# Nanobody variants against the ribonuclease P protein

The target was the ribonuclease P protein component from Actinomycetota.

Target sequence: MIGRLGTRGDFDALRRHGQRARSGPLQLQFLASVSTPRSTRVGYAIGRSVGNAVIRNRTRRRLRSIMTDLSSSESLLPCGDYLIRVQPAASQATFTELKDWTQTMLSDLKARS

Starting nanobody, numbered sequentially along the chain: QVQLVESGGGSVQAGGSLRLSCAASGTTLSDYATGWFRQAPGKEREGVAALIYGWRVTYYADSVKGRFTVSLDNAKNTVYLQMNSLKPEDTALYYCAATKSAGGNYFEVKAYTYWGQGTQVTVSA

Structure prediction before any mutation:
């Protein structure tokens, strides 16, 4: 279901036109597809300040698992491009804290009705 | 009990316009994904337009992009499909659908829980 965010153009579009939310050491950018809907694509921006390769890969794996779970359980999550940017404190967070921050960011992107 | 009732179908010459309406009862459509689908004789039901109101997201089939517009009037709890520059190939039975289910692609038939009975649109050359 979830694909990988792939091109520099995709990152540029997110930066220029995406909606943003922040919670804890995480930032989320989202941009809906403008053509026929595609499967959701997710990227993770985890810089070297977060830790060494082992730490960064573990953090990426945990966030990927969280997004996979939420894409199956969250009502009305739209198809599009999602980018999670990570600050250093995320490497020391529990899985539950990462999930709570991610859910908060998704909730913040929704319009109030 | 959620009910969806389409209206606004009819016959029109190519190049014309129609506006389909889908009035909902038993729920508040702004909390749902809503979609318009169509089925021509001998073909499978296909997605035309979808709206996820709470995210302010719309999707369109490539064949209708620029000609059709989906919108929701919250006060009337009604989703619309404005169809402009109609072509004979737009002839089909048009269905309104709604869902709150998780984990779906909201441009696909299988994502939707509630369906209207359909309204016929016929575009003559």
């Amino acid at each position: 279901m979830i694909g990988r965010l792939g091109t520099r153009g995709d990152f540029d579009a997110l930066r220029r036109h995406g909606q943003r939310a922040r919670s804890g050491p995480l930032q989320l950018q989202f941009l809906a597809s403008v053509s026929t809907p595609r499967s959701t694509r997710v990227g993770y921006a985890i810089g070297r300040s977060v830790g060494n390769a082992v730490i960064r890969n573990r953090t990426r794996r945990r966030l990927r698992s969280i997004m996979t779970d939420l894409s199956s359980s969250e009502s009305l999550l739209p198809c599009g491009d999602y980018l999670i940017r990570v600050q250093p404190a995320a490497s020391q967070a529990t899985f539950t804290e990462l999930k709570d921050w991610t859910q908060t960011m998704l909730s913040d992107l929704k319009a109030r009705s | 009990q959620v009910q969806l009732v389409e209206s606004g179908g009819g016959s029109v010459q190519a190049g014309g316009s129609l506006r389909l309406s889908c009035a909902a009862s038993g729920t508040t459509l702004s909390d749902y994904a809503t979609g318009w689908f169509r089925q021509a004789p001998g073909k499978e039901r296909e997605g035309v337009a979808a709206l996820i109101y709470g995210w302010r997201v719309t999707y369109y089939a490539d064949s209708v992009k620029g000609r059709f517009t989906v919108s929701l009037d919250n006060a009337k709890n009604t989703v619309y499909l404005q169809m402009n520059s109609l072509k004979p190939e737009d002839t089909a039975l048009y269905y309104c659908a709604a869902t709150k289910s998780a984990g779906g692609n909201y441009f696909e038939v299988k994502a939707y829980t509630y369906w209207g009975q359909g309204t016929q649109v016929t575009v003559s050359a």

Every structure and binding outcome here came from computation, not experiment.

1. G103S with Y106E sharply decreased predicted affinity. Binder Tyr106 had rested against target Leu76 and hydrogen-bonded to its backbone, whereas Glu106 turned to target Cys79. Binder position 103 exchanged a backbone bond with target Ser71 for bonds to Glu74, Ser75 and Leu77. These may not have offset the cost of placing a carboxylate beside a largely nonpolar loop.

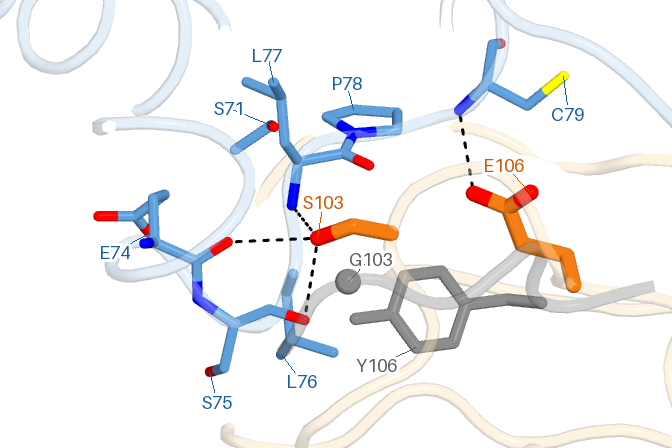
G103S and Y106E near target Ser71 and Glu74 to Cys79, with old side chains gray (overlaid on the new pose), new ones orange and target residues blue. In every panel, a dashed line is a polar contact in that particular model; the description keeps to bonds found in a majority of the models.

2. The predicted effect of Y32F and Y53F was negative. Binder residue 32 only grazed target Leu76 with or without its hydroxyl, and residue 53 had no lasting contact in either form. The cost was perhaps indirect, since binder Trp55 and Val57 lost their packing against target Phe30 and Ala32, respectively.

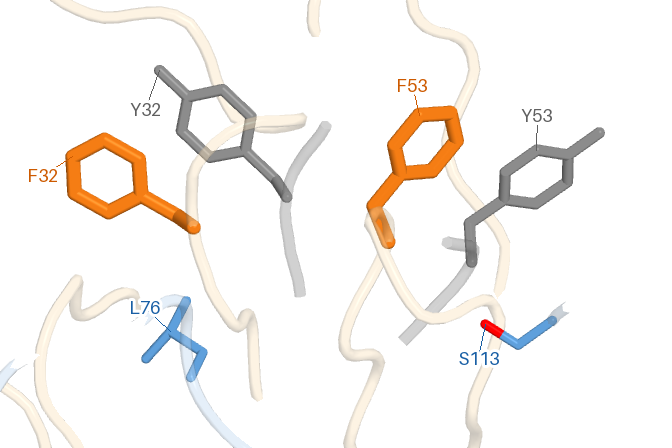
Y32F and Y53F with target Leu76 and Ser113.

3. A variant carrying I52V, R56K and T99I was far inferior by the score. Binder Ile52 had lain against target Pro78, and binder Arg56 against target Ala111. Shortening the isoleucine may have loosened the fit around the proline, but the complex could not be modelled reliably.

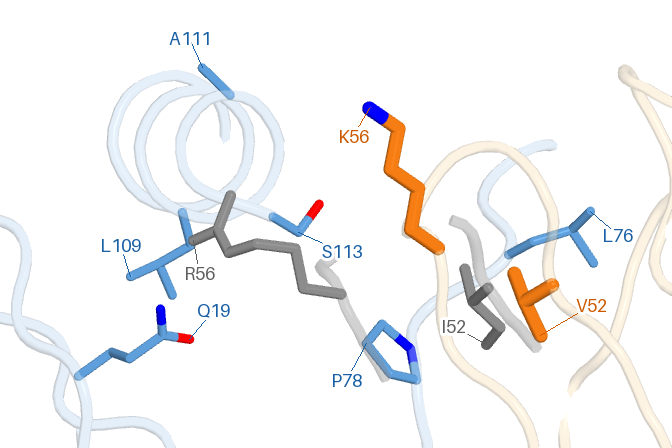
R56K and I52V with target residues including Pro78 and Ala111.

4. D31F, T99I and F107W were expected to hurt badly. Binder Asp31 and Thr99 had only brushed target Leu76, and binder Phe107 had no stable partner. The variant's placement was uncertain, and those sparse contacts did not explain the loss.

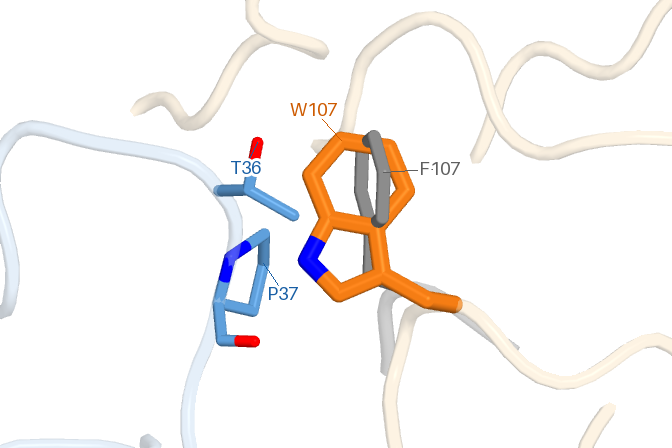
F107W, overlaid on the earlier pose, near target Thr36 and Pro37.

5. Predicted affinity decreased steeply with D31S, I52P and G103I. The binder sat differently, its residue 52 no longer touching target Pro78 and its residue 103 no longer bonding to target Ser71. Proline restricts the backbone and may have distorted CDR2, though its effect was not isolated.

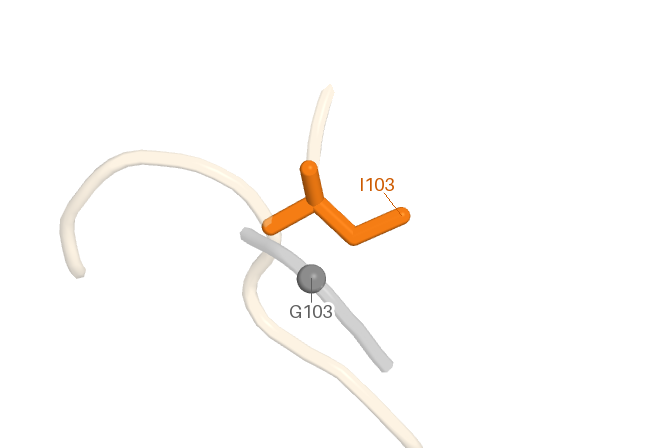
G103I, with the old binder overlaid on the new pose and no target residue close enough to draw.

6. R56H and G104F increased predicted affinity, and this variant replaced the starting design as the running best. Binder Gly104 had scarcely reached target Leu77, but Phe104 nestled among target Ile2, Thr40, Ser71, Leu77, Pro78, Cys79 and Tyr82. Binder His56 lay against target Ser113, where arginine had met Ala111. Burying an aromatic ring in a partly hydrophobic patch plausibly helped, although either replacement could have contributed.

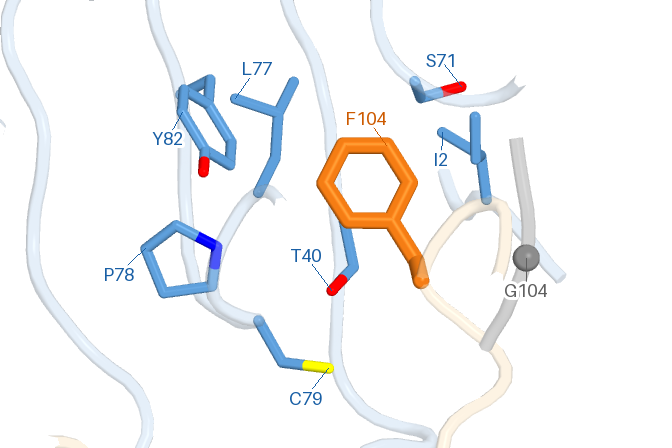
G104F among target Ile2, Leu77, Pro78, Cys79 and Tyr82, with the old binder overlaid on the new pose.

7. Together, T99S, Y106F and F107W had a strongly negative predicted effect. In the running best, binder Tyr106 hydrogen-bonded to the backbone of target Leu77; Phe106 lacked that bond and leaned on target Pro78 and Cys79. Binder residue 107 stayed against target Pro37. CDR3 also lost bonds to target Ser71 and Ser72 while gaining one to Ser75, suggesting a less favorable seating of the loop.

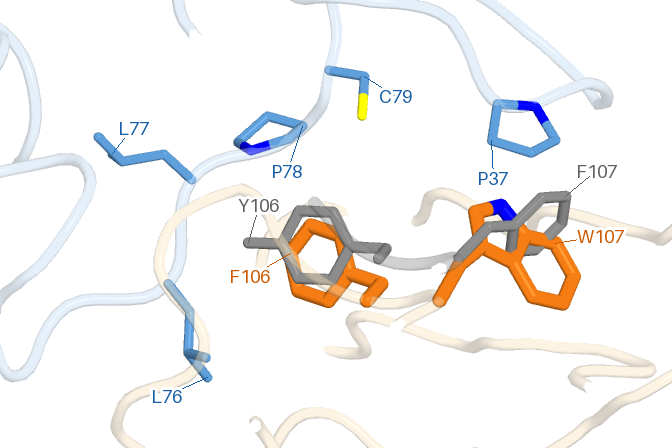
Y106F and F107W with target Pro37 and Leu76 to Cys79.

8. G54K, W55Y and F104I greatly decreased predicted affinity and left no dependable model of the complex. Binder Trp55 had bonded to the backbone of target Leu76 while covering Pro78, Leu109 and Lys110. Tyrosine may have been too small to do both, and isoleucine may have filled the space of binder Phe104 poorly.

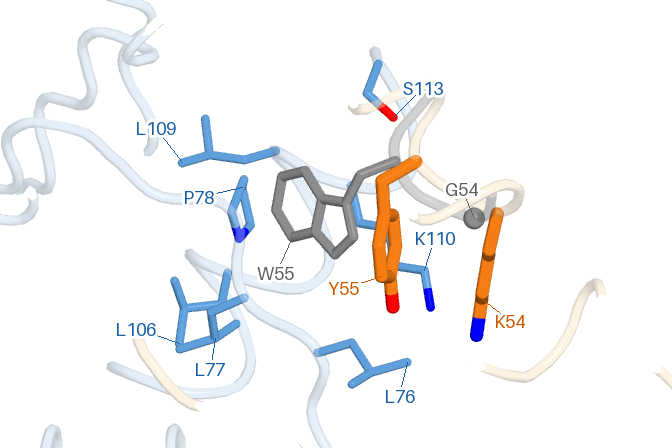
W55Y and G54K, overlaid on the earlier pose, near target Leu76, Pro78, Leu109 and Lys110.

9. By the score, D31N with Y59F was far inferior to the running best. Binder Tyr59 had touched target Pro37 and Cys79 and hydrogen-bonded to the Cys79 backbone, while binder Asp31 was peripheral. The missing hydroxyl was a reasonable suspect, but the new geometry was too uncertain to confirm it.

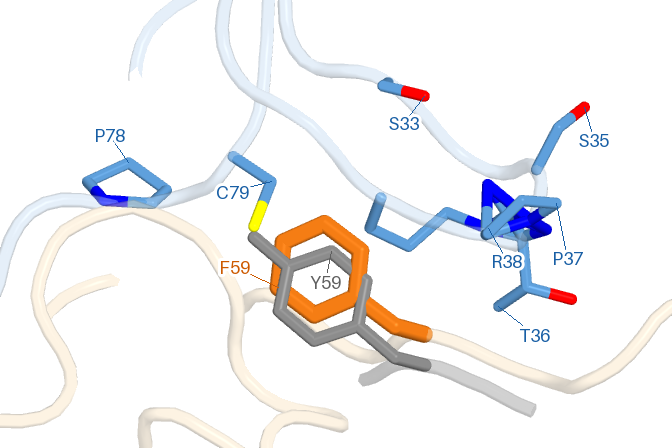
Y59F with target residues including Pro37, Pro78 and Cys79.

10. The combination of H56Q, A102L and E108D was expected to hurt severely. Binder Glu108 had formed a salt bridge with target Arg38, which the shorter aspartate might not reach. Leucine at binder position 102 might also have crowded target Ser71 and Leu76. No trustworthy arrangement emerged to test either idea.

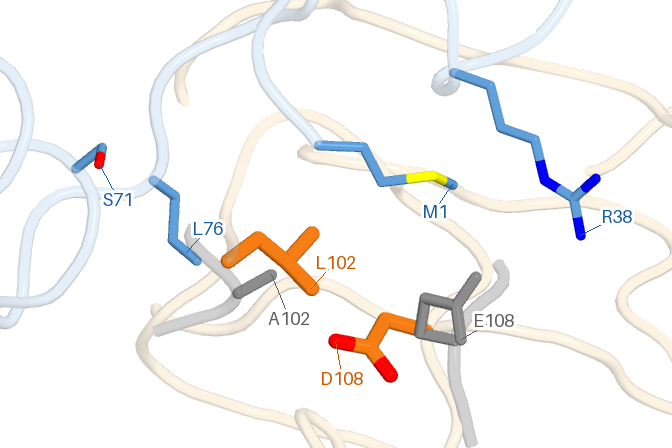
A102L and E108D, overlaid on the earlier pose, near target Met1, Arg38, Ser71 and Leu76.

11. With W55R, K100D and F104P, the predicted effect was heavily negative, and the binder could not be placed with confidence. Two rings that had packed around target Pro78, binder Trp55 and Phe104, disappeared at once. Arginine probably also suited the nonpolar surface beside target Lys110 poorly.

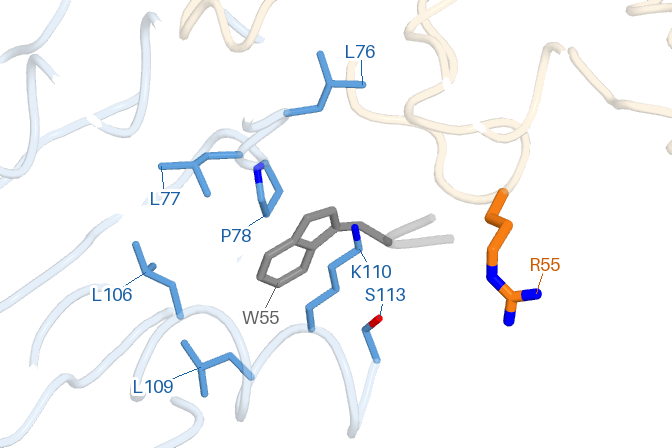
W55R, overlaid on the earlier pose, near target Pro78, Leu109 and Lys110.

12. W55V, Y59V and K100R brought a large decrease in predicted affinity. Valine is hydrophobic, but has neither the reach of binder Trp55 and Tyr59 nor their ability to donate side-chain hydrogen bonds. Losing their bonds to the target backbone at Leu76 and Cys79 may explain why no convincing complex was found.

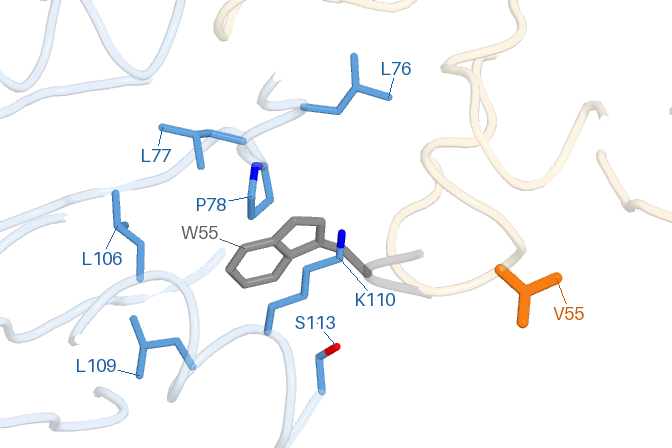
W55V, overlaid on the earlier pose, near target Leu76, Pro78 and Leu109.

13. The variant with Y59F and S101T was much inferior by the score. Binder Phe59 still lay against target Pro37 and Cys79 but lacked the bond to the Cys79 backbone. Binder Thr101 likewise touched target Ser72 and Ser73 without serine's bonds to their backbone. Packing apparently could not stand in for these hydrogen bonds, though the two replacements were not separated.

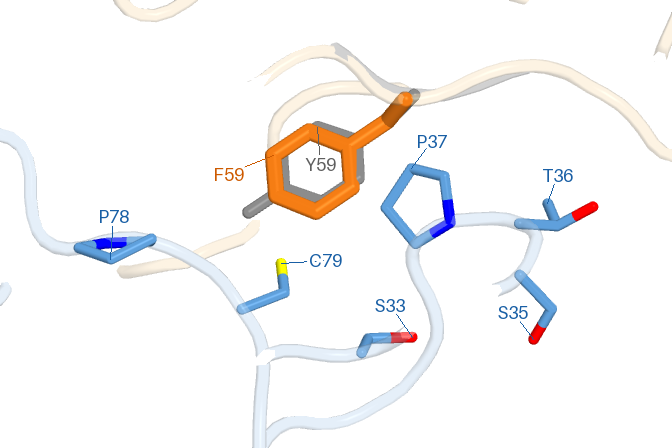
Y59F beside target Ser33, Pro37, Pro78 and Cys79.

14. G54A, G103K and Y106L were expected to help, and all three joined R56H and G104F in the running best. Binder Ala54 and Lys103 made only glancing contact, and the backbone bond from position 103 to target Ser71 was gone. Binder Leu106 kept tyrosine's contact with target Cys79 but not its bond to Leu77. The binder shifted, however, and its Trp55 gained packing against target Leu76, Leu77 and Leu106. That fuller hydrophobic seat may have outweighed the lost bonds.

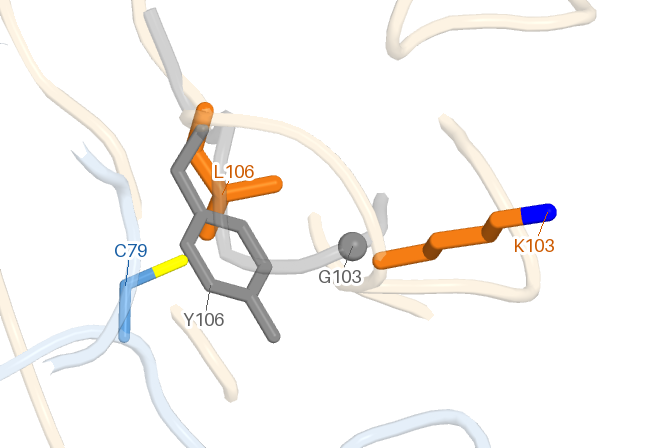
Y106L and G103K with target Cys79, the old binder overlaid on the new pose.

15. Y32F paired with V57A decreased predicted affinity substantially. Binder residue 32 still skimmed target Leu76, and residue 57 still met target Pro78, while binder Asn105 lost contact with target Val34. Alanine presumably covered less of the proline, but such modest changes did not explain the size of the drop.

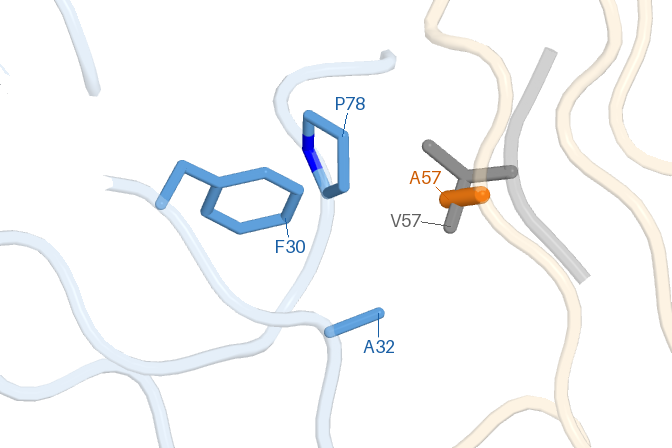
V57A with target Phe30, Ala32 and Pro78.

16. For Y32F, I52N and W55Q, the predicted effect was strongly negative, with no reliable binding geometry. Binder Ile52 and Trp55 had both pressed against target Pro78, and the tryptophan also against three target leucines. Polar amides were probably poor substitutes on so oily a surface.

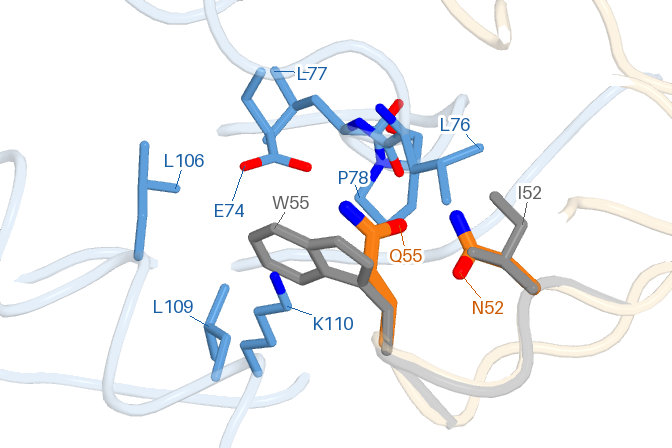
W55Q and I52N, overlaid on the earlier pose, near target Leu76, Leu77, Pro78 and Leu106.

The best design overall was variant 14, which carried G54A, R56H, G103K, G104F and Y106L. It was superior to the start by the score, and its interface was predicted with confidence.

Final sequence: QVQLVESGGGSVQAGGSLRLSCAASGTTLSDYATGWFRQAPGKEREGVAALIYAWHVTYYADSVKGRFTVSLDNAKNTVYLQMNSLKPEDTALYYCAATKSAKFNLFEVKAYTYWGQGTQVTVSA

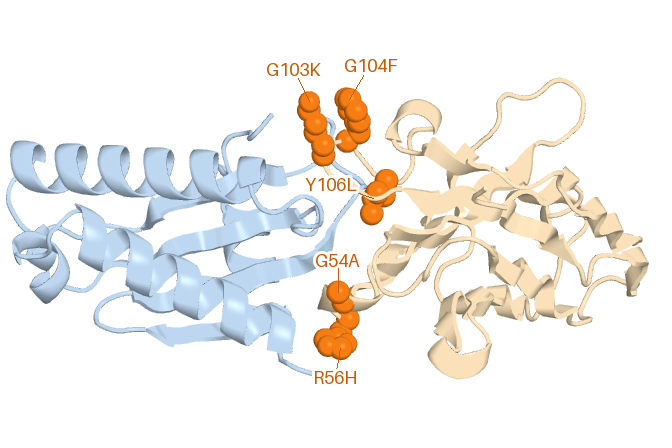
The whole final complex, with the target pale blue, the binder pale orange and side chains that differ from the start as orange spheres.

The predictions favored a binder that covered the target's Leu76 to Cys79 loop with hydrophobic side chains while hydrogen-bonding to its exposed backbone. In binder CDR2, that meant nonpolar Ile52 and Val57 against target Pro78, a large tryptophan at 55 spanning the loop and the neighboring helix, and a tyrosine at 59 bonding to target Cys79. Binder His56 added bonds to the backbone of target Lys110 and Arg112.

In CDR3, the favored design used the backbone of binder residues 100 and 102 to hold target Ser75, a leucine at 106 against target Cys79, and binder Asn105 and Phe107 against target Val34. Binder Phe104 packed extensively when introduced but was not among the main final contacts, so its lasting role was uncertain.

The predictions disfavored variants that replaced binder Trp55, removed the hydroxyl of Tyr59 or Tyr32, put smaller or polar residues at 52, trimmed Val57, or placed an acid at 106. Each of these replacements came with others, so they are patterns to avoid rather than isolated causes.